# Substitutions in a minibinder against an Archaeoglobaceae biotin/lipoyl attachment domain-containing protein

Target sequence: MKYKVKVGDNEYEVEVSEISPMKFEVSVNGKKAVIEILEEEFKRIFKEVKAPSAEVEVKEIPKVEKAVAEGKEIKAEMSGTIVKVLVKEGDEVKSGQPVLILEAMKMENEVTSPFSGVVKEVRVKEGDRVSAGQTLVVIG

Starting binder sequence: GIIMVTIRIPAKRMREAREAFERYRENPEAGAREYRRAMRRVARIVMRQLEKVLSEKLREEGLKRFMVIFRAYLELGDDPDGEFRLEMPMPAN

Predicted structure:
């Protein structure tokens, strides 16, 4: 079975063939090896990750995003916490209008829309932590 | 039918997994605990993605296939920095 893997800008072809239960001949871009996955260790891992867990050490998980291609995005200028959201989907906003309040460095900062239009989507709520460059509101 | 499942591992977790695997490969006894912990973290991220697209009965098989492919990449791939992305065909349910 052949699979395509990408890491950064690099692409790899991975081929996997089962030799015996939990033992595999593998190929990555023509380089070959035999690997063995210990069945007991796999089952233990599966049992542990199948159950709901409050711990998510990586807060940022790539997700299937809602496909909204045709919007003007208002992005966070810095990392911080959303204190208040001043608009909702369907609201009309004008260029320069505040859309939410972001706390950063112990100061409340108004985030304003650089666009006039209608709010298509609000991707954050009060209490959310956001990163610099993260999309907060989409204007249509 | 067949569906294509896209699995992504953030660059930070890839760096951790690669480093843990290298230490494990250099000294299996000393590195085994760190490697198993790194693999558990990756598996959790993968399971959260599989839960969105696969039935319960297919999730175990999906994770198993991912872990084989991922181990193959760790064993034989090079060390670029970046997000790991895999397109994995699975039976539709």
């Amino acid at each position: 079975m052949k699979y395509k893997v990408k890491v950064g800008d690099n692409e790899y072809e991975v081929e996997v063939s089962e030799i015996s239960p939990m033992k595999f001949e593998v190929s990555v871009n023509g380089k070959k090896a035999v690997i063995e996955i210990l069945e007991e260790e796999f089952k233990r891992i599966f049992k542990e990750v199948k159950a709901p867990s409050a711990e998510v050490e990586v807060k940022e998980i790539p997700k299937v995003e809602k496909a909204v291609a045709e919007g003007k995005e208002i992005k966070a200028e810095m990392s911080g916490t959303i204190v208040k959201v001043l608009v909702k989907e369907g609201d009309e906003v004008k260029s320069g209008q505040p859309v939410l309040i972001l706390e950063a460095m112990k100061m409340e900062n108004e985030v304003t829309s650089p666009f006039s239009g209608v709010v298509k989507e609000v991707r954050v709520k009060e209490g959310d932590r956001v990163s610099a460059g993260q999309t907060l509101v989409v204007i249509g | 039918g067949i569906i294509m499942v896209t699995i992504r591992i953030p660059a930070k977790r890839m760096r951790e997994a690669r480093e843990a695997f290298e230490r494990y490969r250099e000294n299996p006894e000393a590195g085994a605990r760190e490697y198993r912990r790194a693999m558990r973290r990756v598996a959790r991220i993968v399971m959260r993605q599989l839960e969105k697209v696969l039935s319960e009965k297919l999730r175990e098989e999906g994770l198993k296939r991912f872990m084989v492919i991922f181990r193959a990449y760790l064993e034989l791939g090079d060390d670029p920095d970046g997000e790991f992305r895999l397109e994995m065909p699975m039976p539709a349910n």

All structures and binding outcomes described here are computed predictions, not measurements.

## Helix 3 and its surroundings

Round 1 makes K64→E and V68→T in helix 3 of the starting binder, the first parent. K64 lies against target M22 and F42, and V68 against target V16 and F24. Once both are made, the predicted interaction is severely undermined. No reliable pose emerges, possibly because a carboxylate and a hydroxyl are poorly suited to this nonpolar patch.

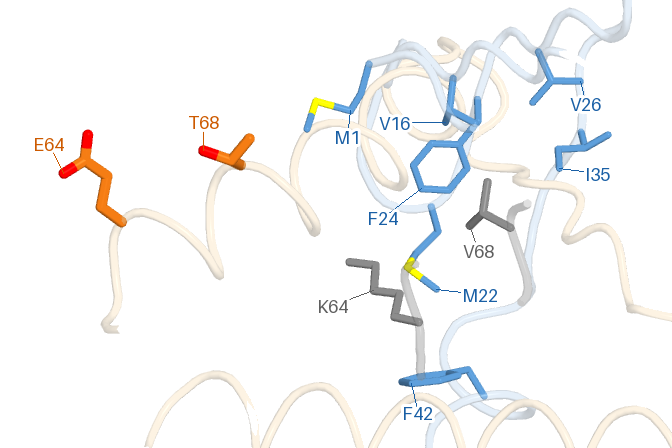
Binder K64→E and V68→T near target V16, M22, F24 and F42, with old side chains gray, new ones orange and target residues blue. The close-ups each come from a single predicted structure, whose polar contacts are dashed; the text counts only contacts that most of the models share.

Round 2 pairs R41→E in helix 2 with E83→W in a loop. R41 has no persistent partner, while E83 forms a backbone hydrogen bond with target G8. Predicted binding is essentially unchanged, and the parent is kept. The pose shifts, but E41 remains free of the target and W83 retains the bond, which needs only main-chain atoms.

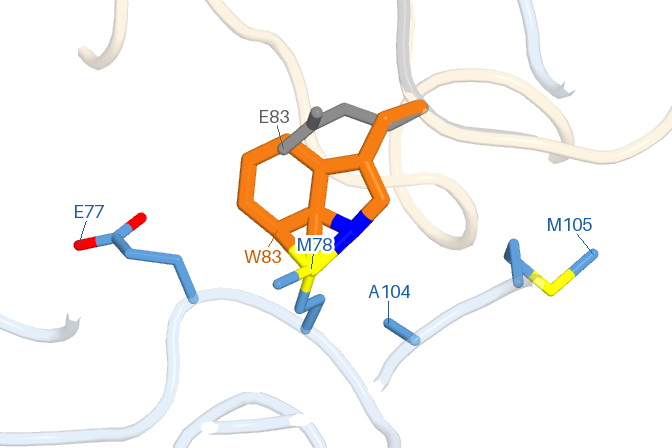
Binder E83→W, shown with target E77, M78, A104 and M105.

Round 3 introduces I69→K and L76→I in helix 3. I69 touches target Y3 and V14, and L76 touches target V26, S27, V28, K31, K32 and A33. The pair makes for a far worse predicted binder, which cannot be placed with confidence. Burying a lysine is the likelier cause, though the branching of isoleucine may also disturb packing.

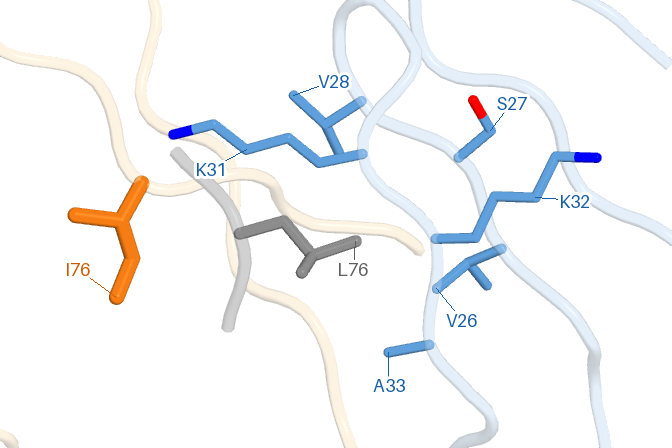
Binder L76→I beside target V26, V28, K31 and A33.

Round 4 combines P10→K, at a loop position without lasting target contact, with V68→T, at the valine facing target V16 and F24. With these in place, the modelled interaction is greatly weakened and the pose is uncertain. Threonine nearly matches valine in shape, so its presence in a second large loss suggests that position 68 disfavors polarity.

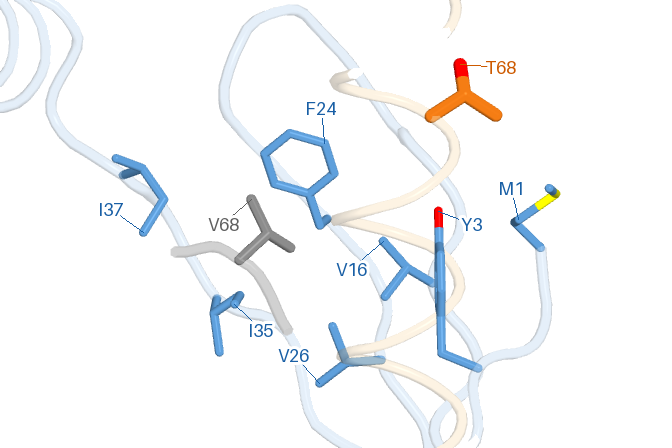
Binder V68→T among target V16, F24, V26 and I35.

Round 5 tests R48→M and L76→E. R48, in helix 2, only grazes target S53, whereas L76 covers the patch around target V26, V28 and A33. The result is a large regression in predicted binding, with no dependable pose. The cost of stripping water from a glutamate on that nonpolar patch is a plausible reason.

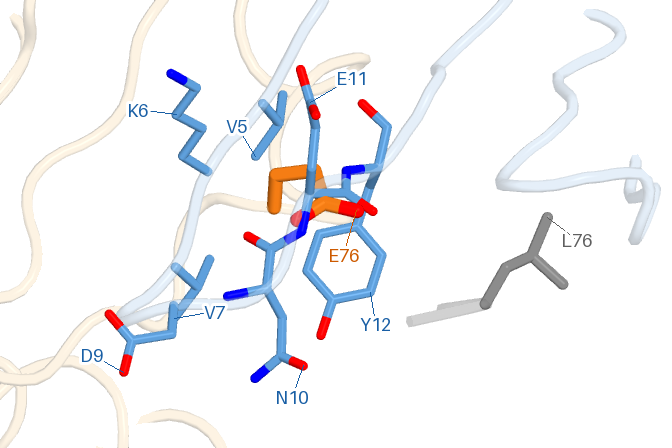
Binder L76→E, shown with target V5, V7, N10 and Y12.

Round 6 makes L63→I and V68→S in helix 3. L63 rests on F42 and F46 of the target helix, and V68 on V16 and F24 of the target sheet. These yield a much poorer predicted binder, whose placement is unresolved. Serine is smaller and more polar than valine, which fits the threonine results, but L63→I may share the blame.

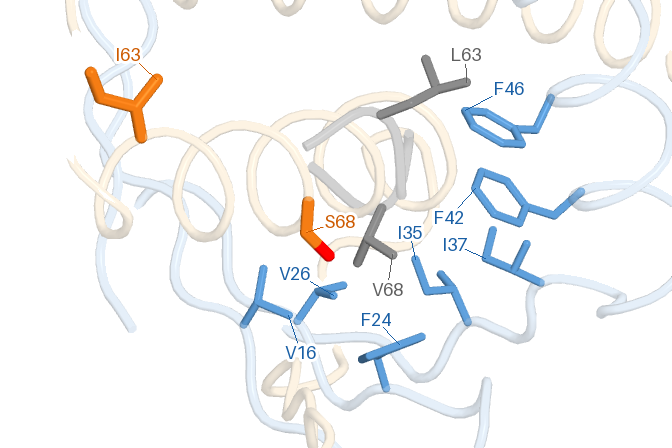
Binder L63→I and V68→S near target V16, F24, F42 and F46.

Round 7 brings A72→M and E75→Y into helix 3, where A72 sits against target V26 and E75 brushes target A33. After these changes, the computed interaction is weaker. M72 reaches target V26, V28 and A33, while Y75 finds no stable partner. The pose moves, and binder E60 loses its salt bridge to target K43, although binder E56 gains one to target K50. The longer methionine may displace a closely seated helix even as it adds contacts.

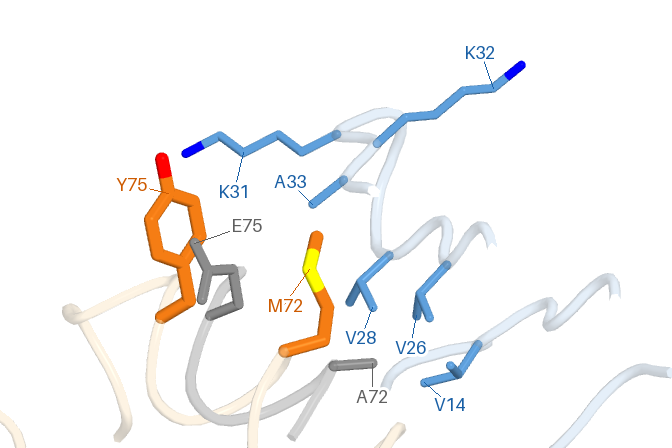
Binder A72→M and E75→Y beside target V26, V28 and A33.

## Strand 2 and the neighboring helices

Round 8 applies D78→K and L86→K. Loop residue D78 lies against target Y12 and hydrogen-bonds to it, and L86 in strand 2 contacts target Y3. Predicted binding falls far below that of the parent, and no trustworthy pose remains. The lysines remove a hydrogen-bond acceptor and a nonpolar side chain, and either loss could matter.

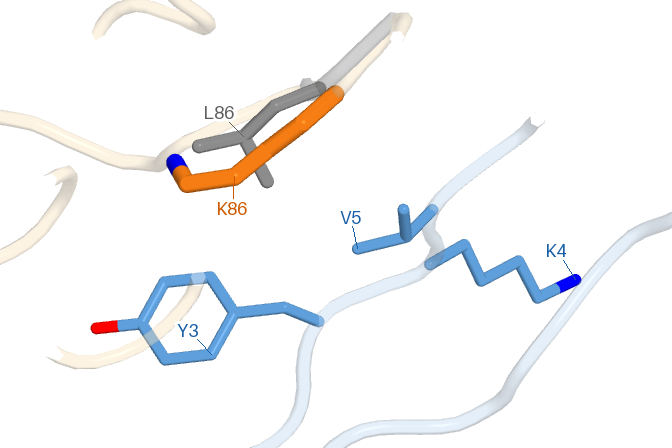
Binder L86→K beside target Y3, K4 and V5.

Round 9 couples L63→E with F84→P. L63 meets target F42 and F46, and F84 in strand 2 meets target V5 and V7. The variant is predicted to be a far worse binder and has no well-defined pose. Proline removes an aromatic ring and probably distorts the paired strand, while glutamate puts charge against the target phenylalanines.

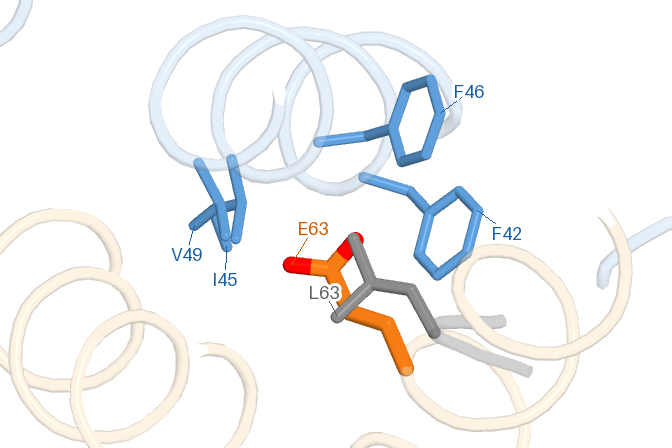
Binder L63→E near target F42, I45, F46 and V49.

Round 10 makes K64→L and Y73→F in helix 3. K64 contacts target M22 and F42, and Y73 contacts target V7 and Y12. Once they are made, the predicted interaction is strengthened, and this variant becomes the parent. In a shifted pose, both positions keep their partners, with L64 adding target I37 and F73 adding target V5, V14 and V28. Binder E56 also forms a salt bridge with target K50. Shedding a charge and a hydroxyl probably lets the helix settle better on the nonpolar surface, though neither substitution can be credited alone.

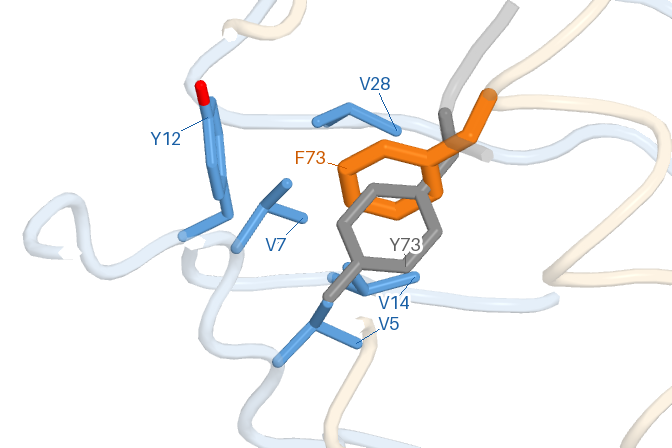
Binder Y73→F among target V5, V7, Y12, V14 and V28.

Round 11 introduces K52→R in helix 2 and K57→R in helix 3, where neither lysine engages the target consistently. The outcome is an improvement in predicted binding, and both arginines are carried forward in the new parent. They too lack lasting contacts, although the pose shifts and binder E87 now rests against target K4. The contacts do not readily explain the gain.

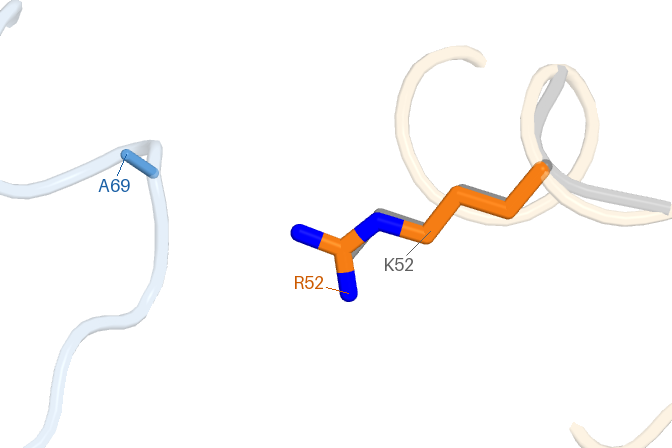
Binder K52→R, shown with target A69.

Round 12 tests L64→V and F73→K. L64 touches target M22, I37 and F42, and F73 touches target V5, V7, Y12, V14 and V28. Together they make for a far weaker predicted binder, without a reliable pose. Lysine is probably costly in the valine-rich site around position 73, and the shorter V64 may fall short of its partners.

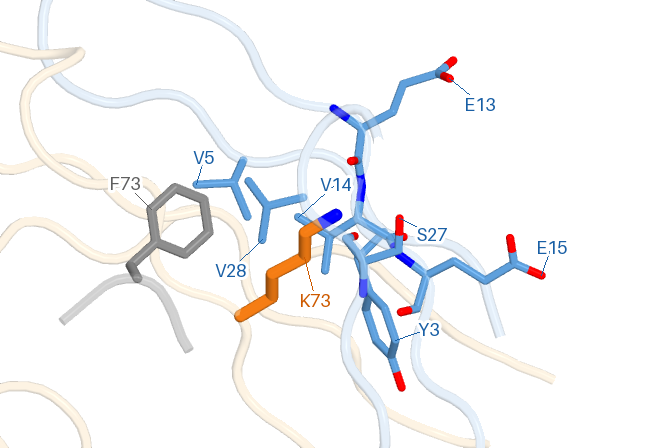
Binder F73→K near target Y3, V5, V14 and V28.

Round 13 pairs A72→V with G82→T. A72 now contacts target V26 and I35, while loop residue G82 skims target V7 and G8. With both made, the modelled interaction is undermined. V72 keeps the same partners and T82 settles against target V7 and G8, but the pose shifts, parting binder F73 from target V7 and breaking the salt bridge from binder E56 to target K50. As with methionine, extra bulk at position 72 may be responsible, although the loop may also need the flexibility of glycine.

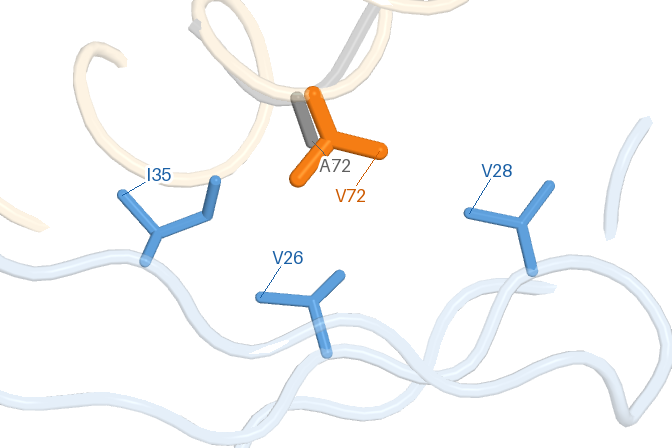
Binder A72→V beside target V26, V28 and I35.

## Contacts with the target helix

Round 14 combines binder R44→T in helix 2 with L63→E. The arginine lies on target V49, and the leucine on target F42 and F46. Predicted binding regresses from that of the parent. T44 scarcely reaches target V49, while E63 stays against both phenylalanines in an altered pose, and binder E60 loses contact with target F46. Glutamate can occupy this site, but its charge probably suits the rings less well than leucine does.

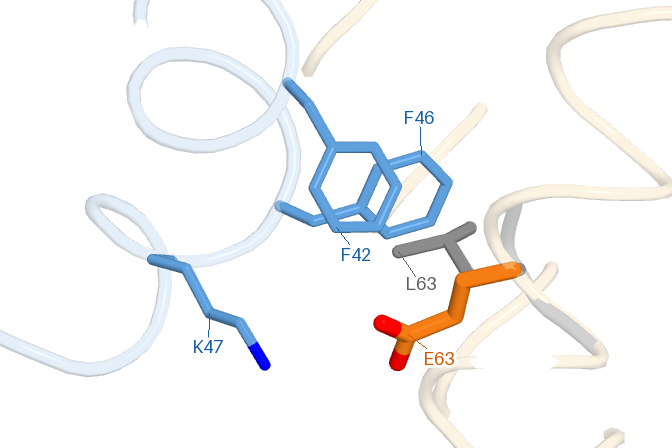
Binder L63→E beside target F42, F46 and K47.

Round 15 joins L63→E to E60→D, also in helix 3. Both original residues touch target F42 and F46, and E60 forms a salt bridge with target K43. This combination gives a far worse predicted binder. The pose changes and both acids pair with target K47. E63 stays on the rings, but D60 loses them along with target K43. The loss exceeds that of round 14, suggesting that position 60 needs the length of glutamate to combine packing with charge pairing.

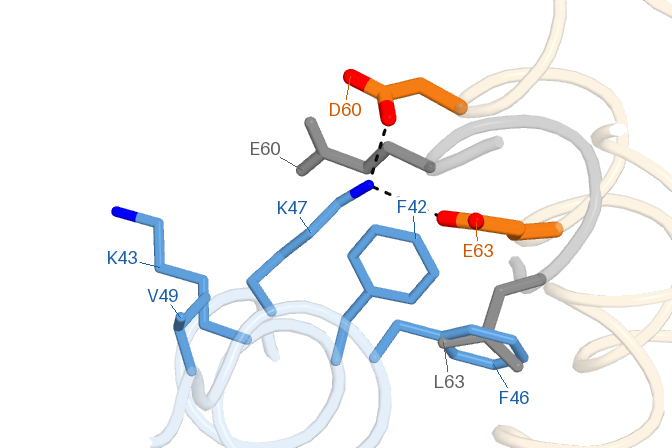
Binder E60→D and L63→E near target F42, K43, F46 and K47.

## The edge and face of the target sheet

Round 16 makes R59→Q in helix 3 and R85→E in strand 2. R59 lightly touches target F46, and R85 shares a backbone hydrogen bond with target K6. Once these are made, the predicted interaction is about the same, and the parent is retained. Q59 hydrogen-bonds to target K50, and E85 keeps the backbone bond while also lying against target K6. Such polar contacts may gain little over contact with water.

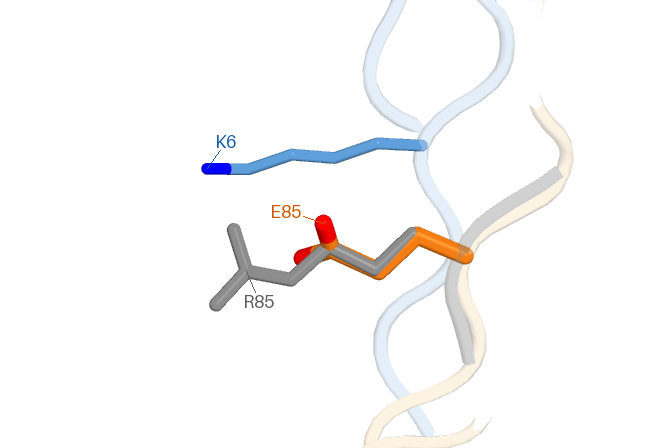
Binder R85→E beside target K6.

Round 17 pairs R85→E with G1→S. The binder's terminal glycine has no regular target partner, and R85 bonds through its backbone to target K6. Predicted binding shows no appreciable change, so neither substitution is kept. S1 remains unengaged, and E85 behaves as in round 16, consistent with a position that contributes mainly through its backbone.

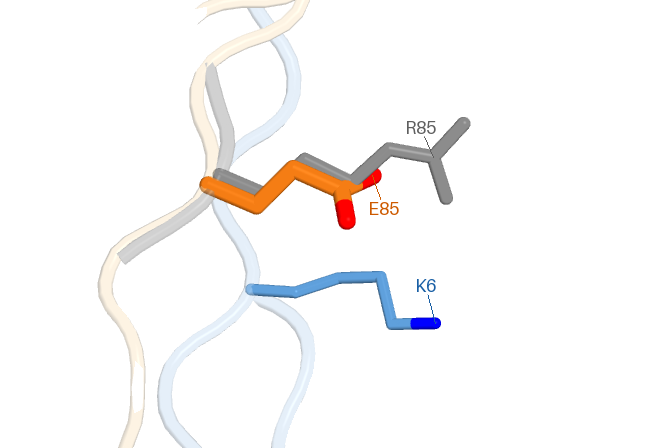
Binder R85→E, shown with target K6.

Round 18 introduces V68→Y and E75→W. V68 contacts target F24, I35 and I37, and E75 contacts target I35. The two aromatics make for a worse predicted binder. Y68 keeps its partners and adds target V16, but W75 only grazes target A33, and binder F73 loses target V7. Tyrosine may crowd a site suited to valine, or the lost packing at position 75 may matter more.

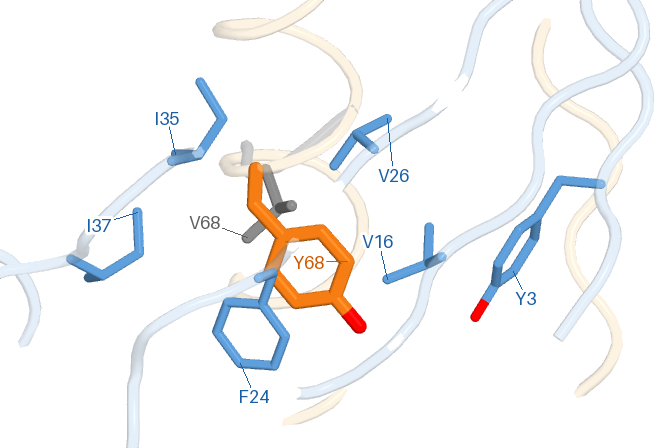
Binder V68→Y among target V16, F24, I35 and I37.

## The interface as a whole

The best design is the round 11 variant, which carries K52→R, K57→R, K64→L and Y73→F. It is predicted to bind far better than the starting design, and its interface is modelled with confidence.

Final binder sequence: GIIMVTIRIPAKRMREAREAFERYRENPEAGAREYRRAMRRVARIVMRQLERVLSERLREEGLLRFMVIFRAFLELGDDPDGEFRLEMPMPAN

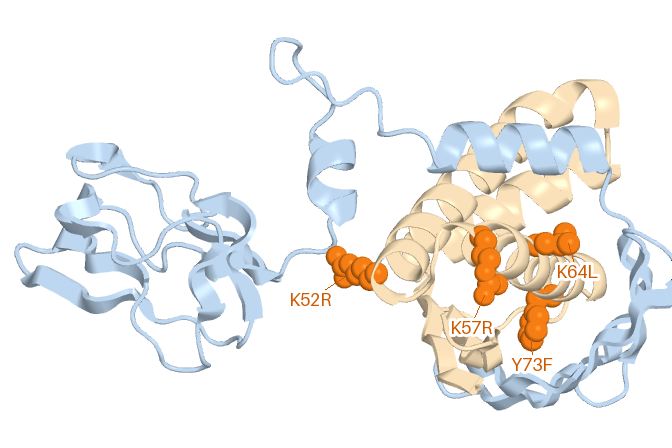
The final complex, with the target pale blue, the binder pale orange and side chains that differ from the start as orange spheres.

Because substitutions come in pairs, preferences at single positions are inferences. The predictions favor a continuous nonpolar face on binder helix 3. L63 and L64 cover the region around target F42, while V68, I69, A72, F73 and L76 lie across the target sheet. Leucine at 64 and phenylalanine at 73 are favored together, with a compact hydrophobic residue at 68 and a small one at 72. At the rim, binder E60 and E56 pair with target K43 and K50, and binder R44 and M47 rest on target V49. Arginines at 52 and 57 are jointly favored for reasons that remain unclear.

The modelled interface also uses backbone hydrogen bonds from binder residues 83, 85 and 87 to target G8, K6 and K4. The side chains at 83 and 85 tolerate the replacements tried, whereas F84 and L86 appear best kept as bulky nonpolar residues. The predictions disfavor charge at binder positions 63, 69, 73, 76 and 86, small polar residues or tyrosine at 68, added bulk at 72, a shorter acid at 60, and proline within the paired strand.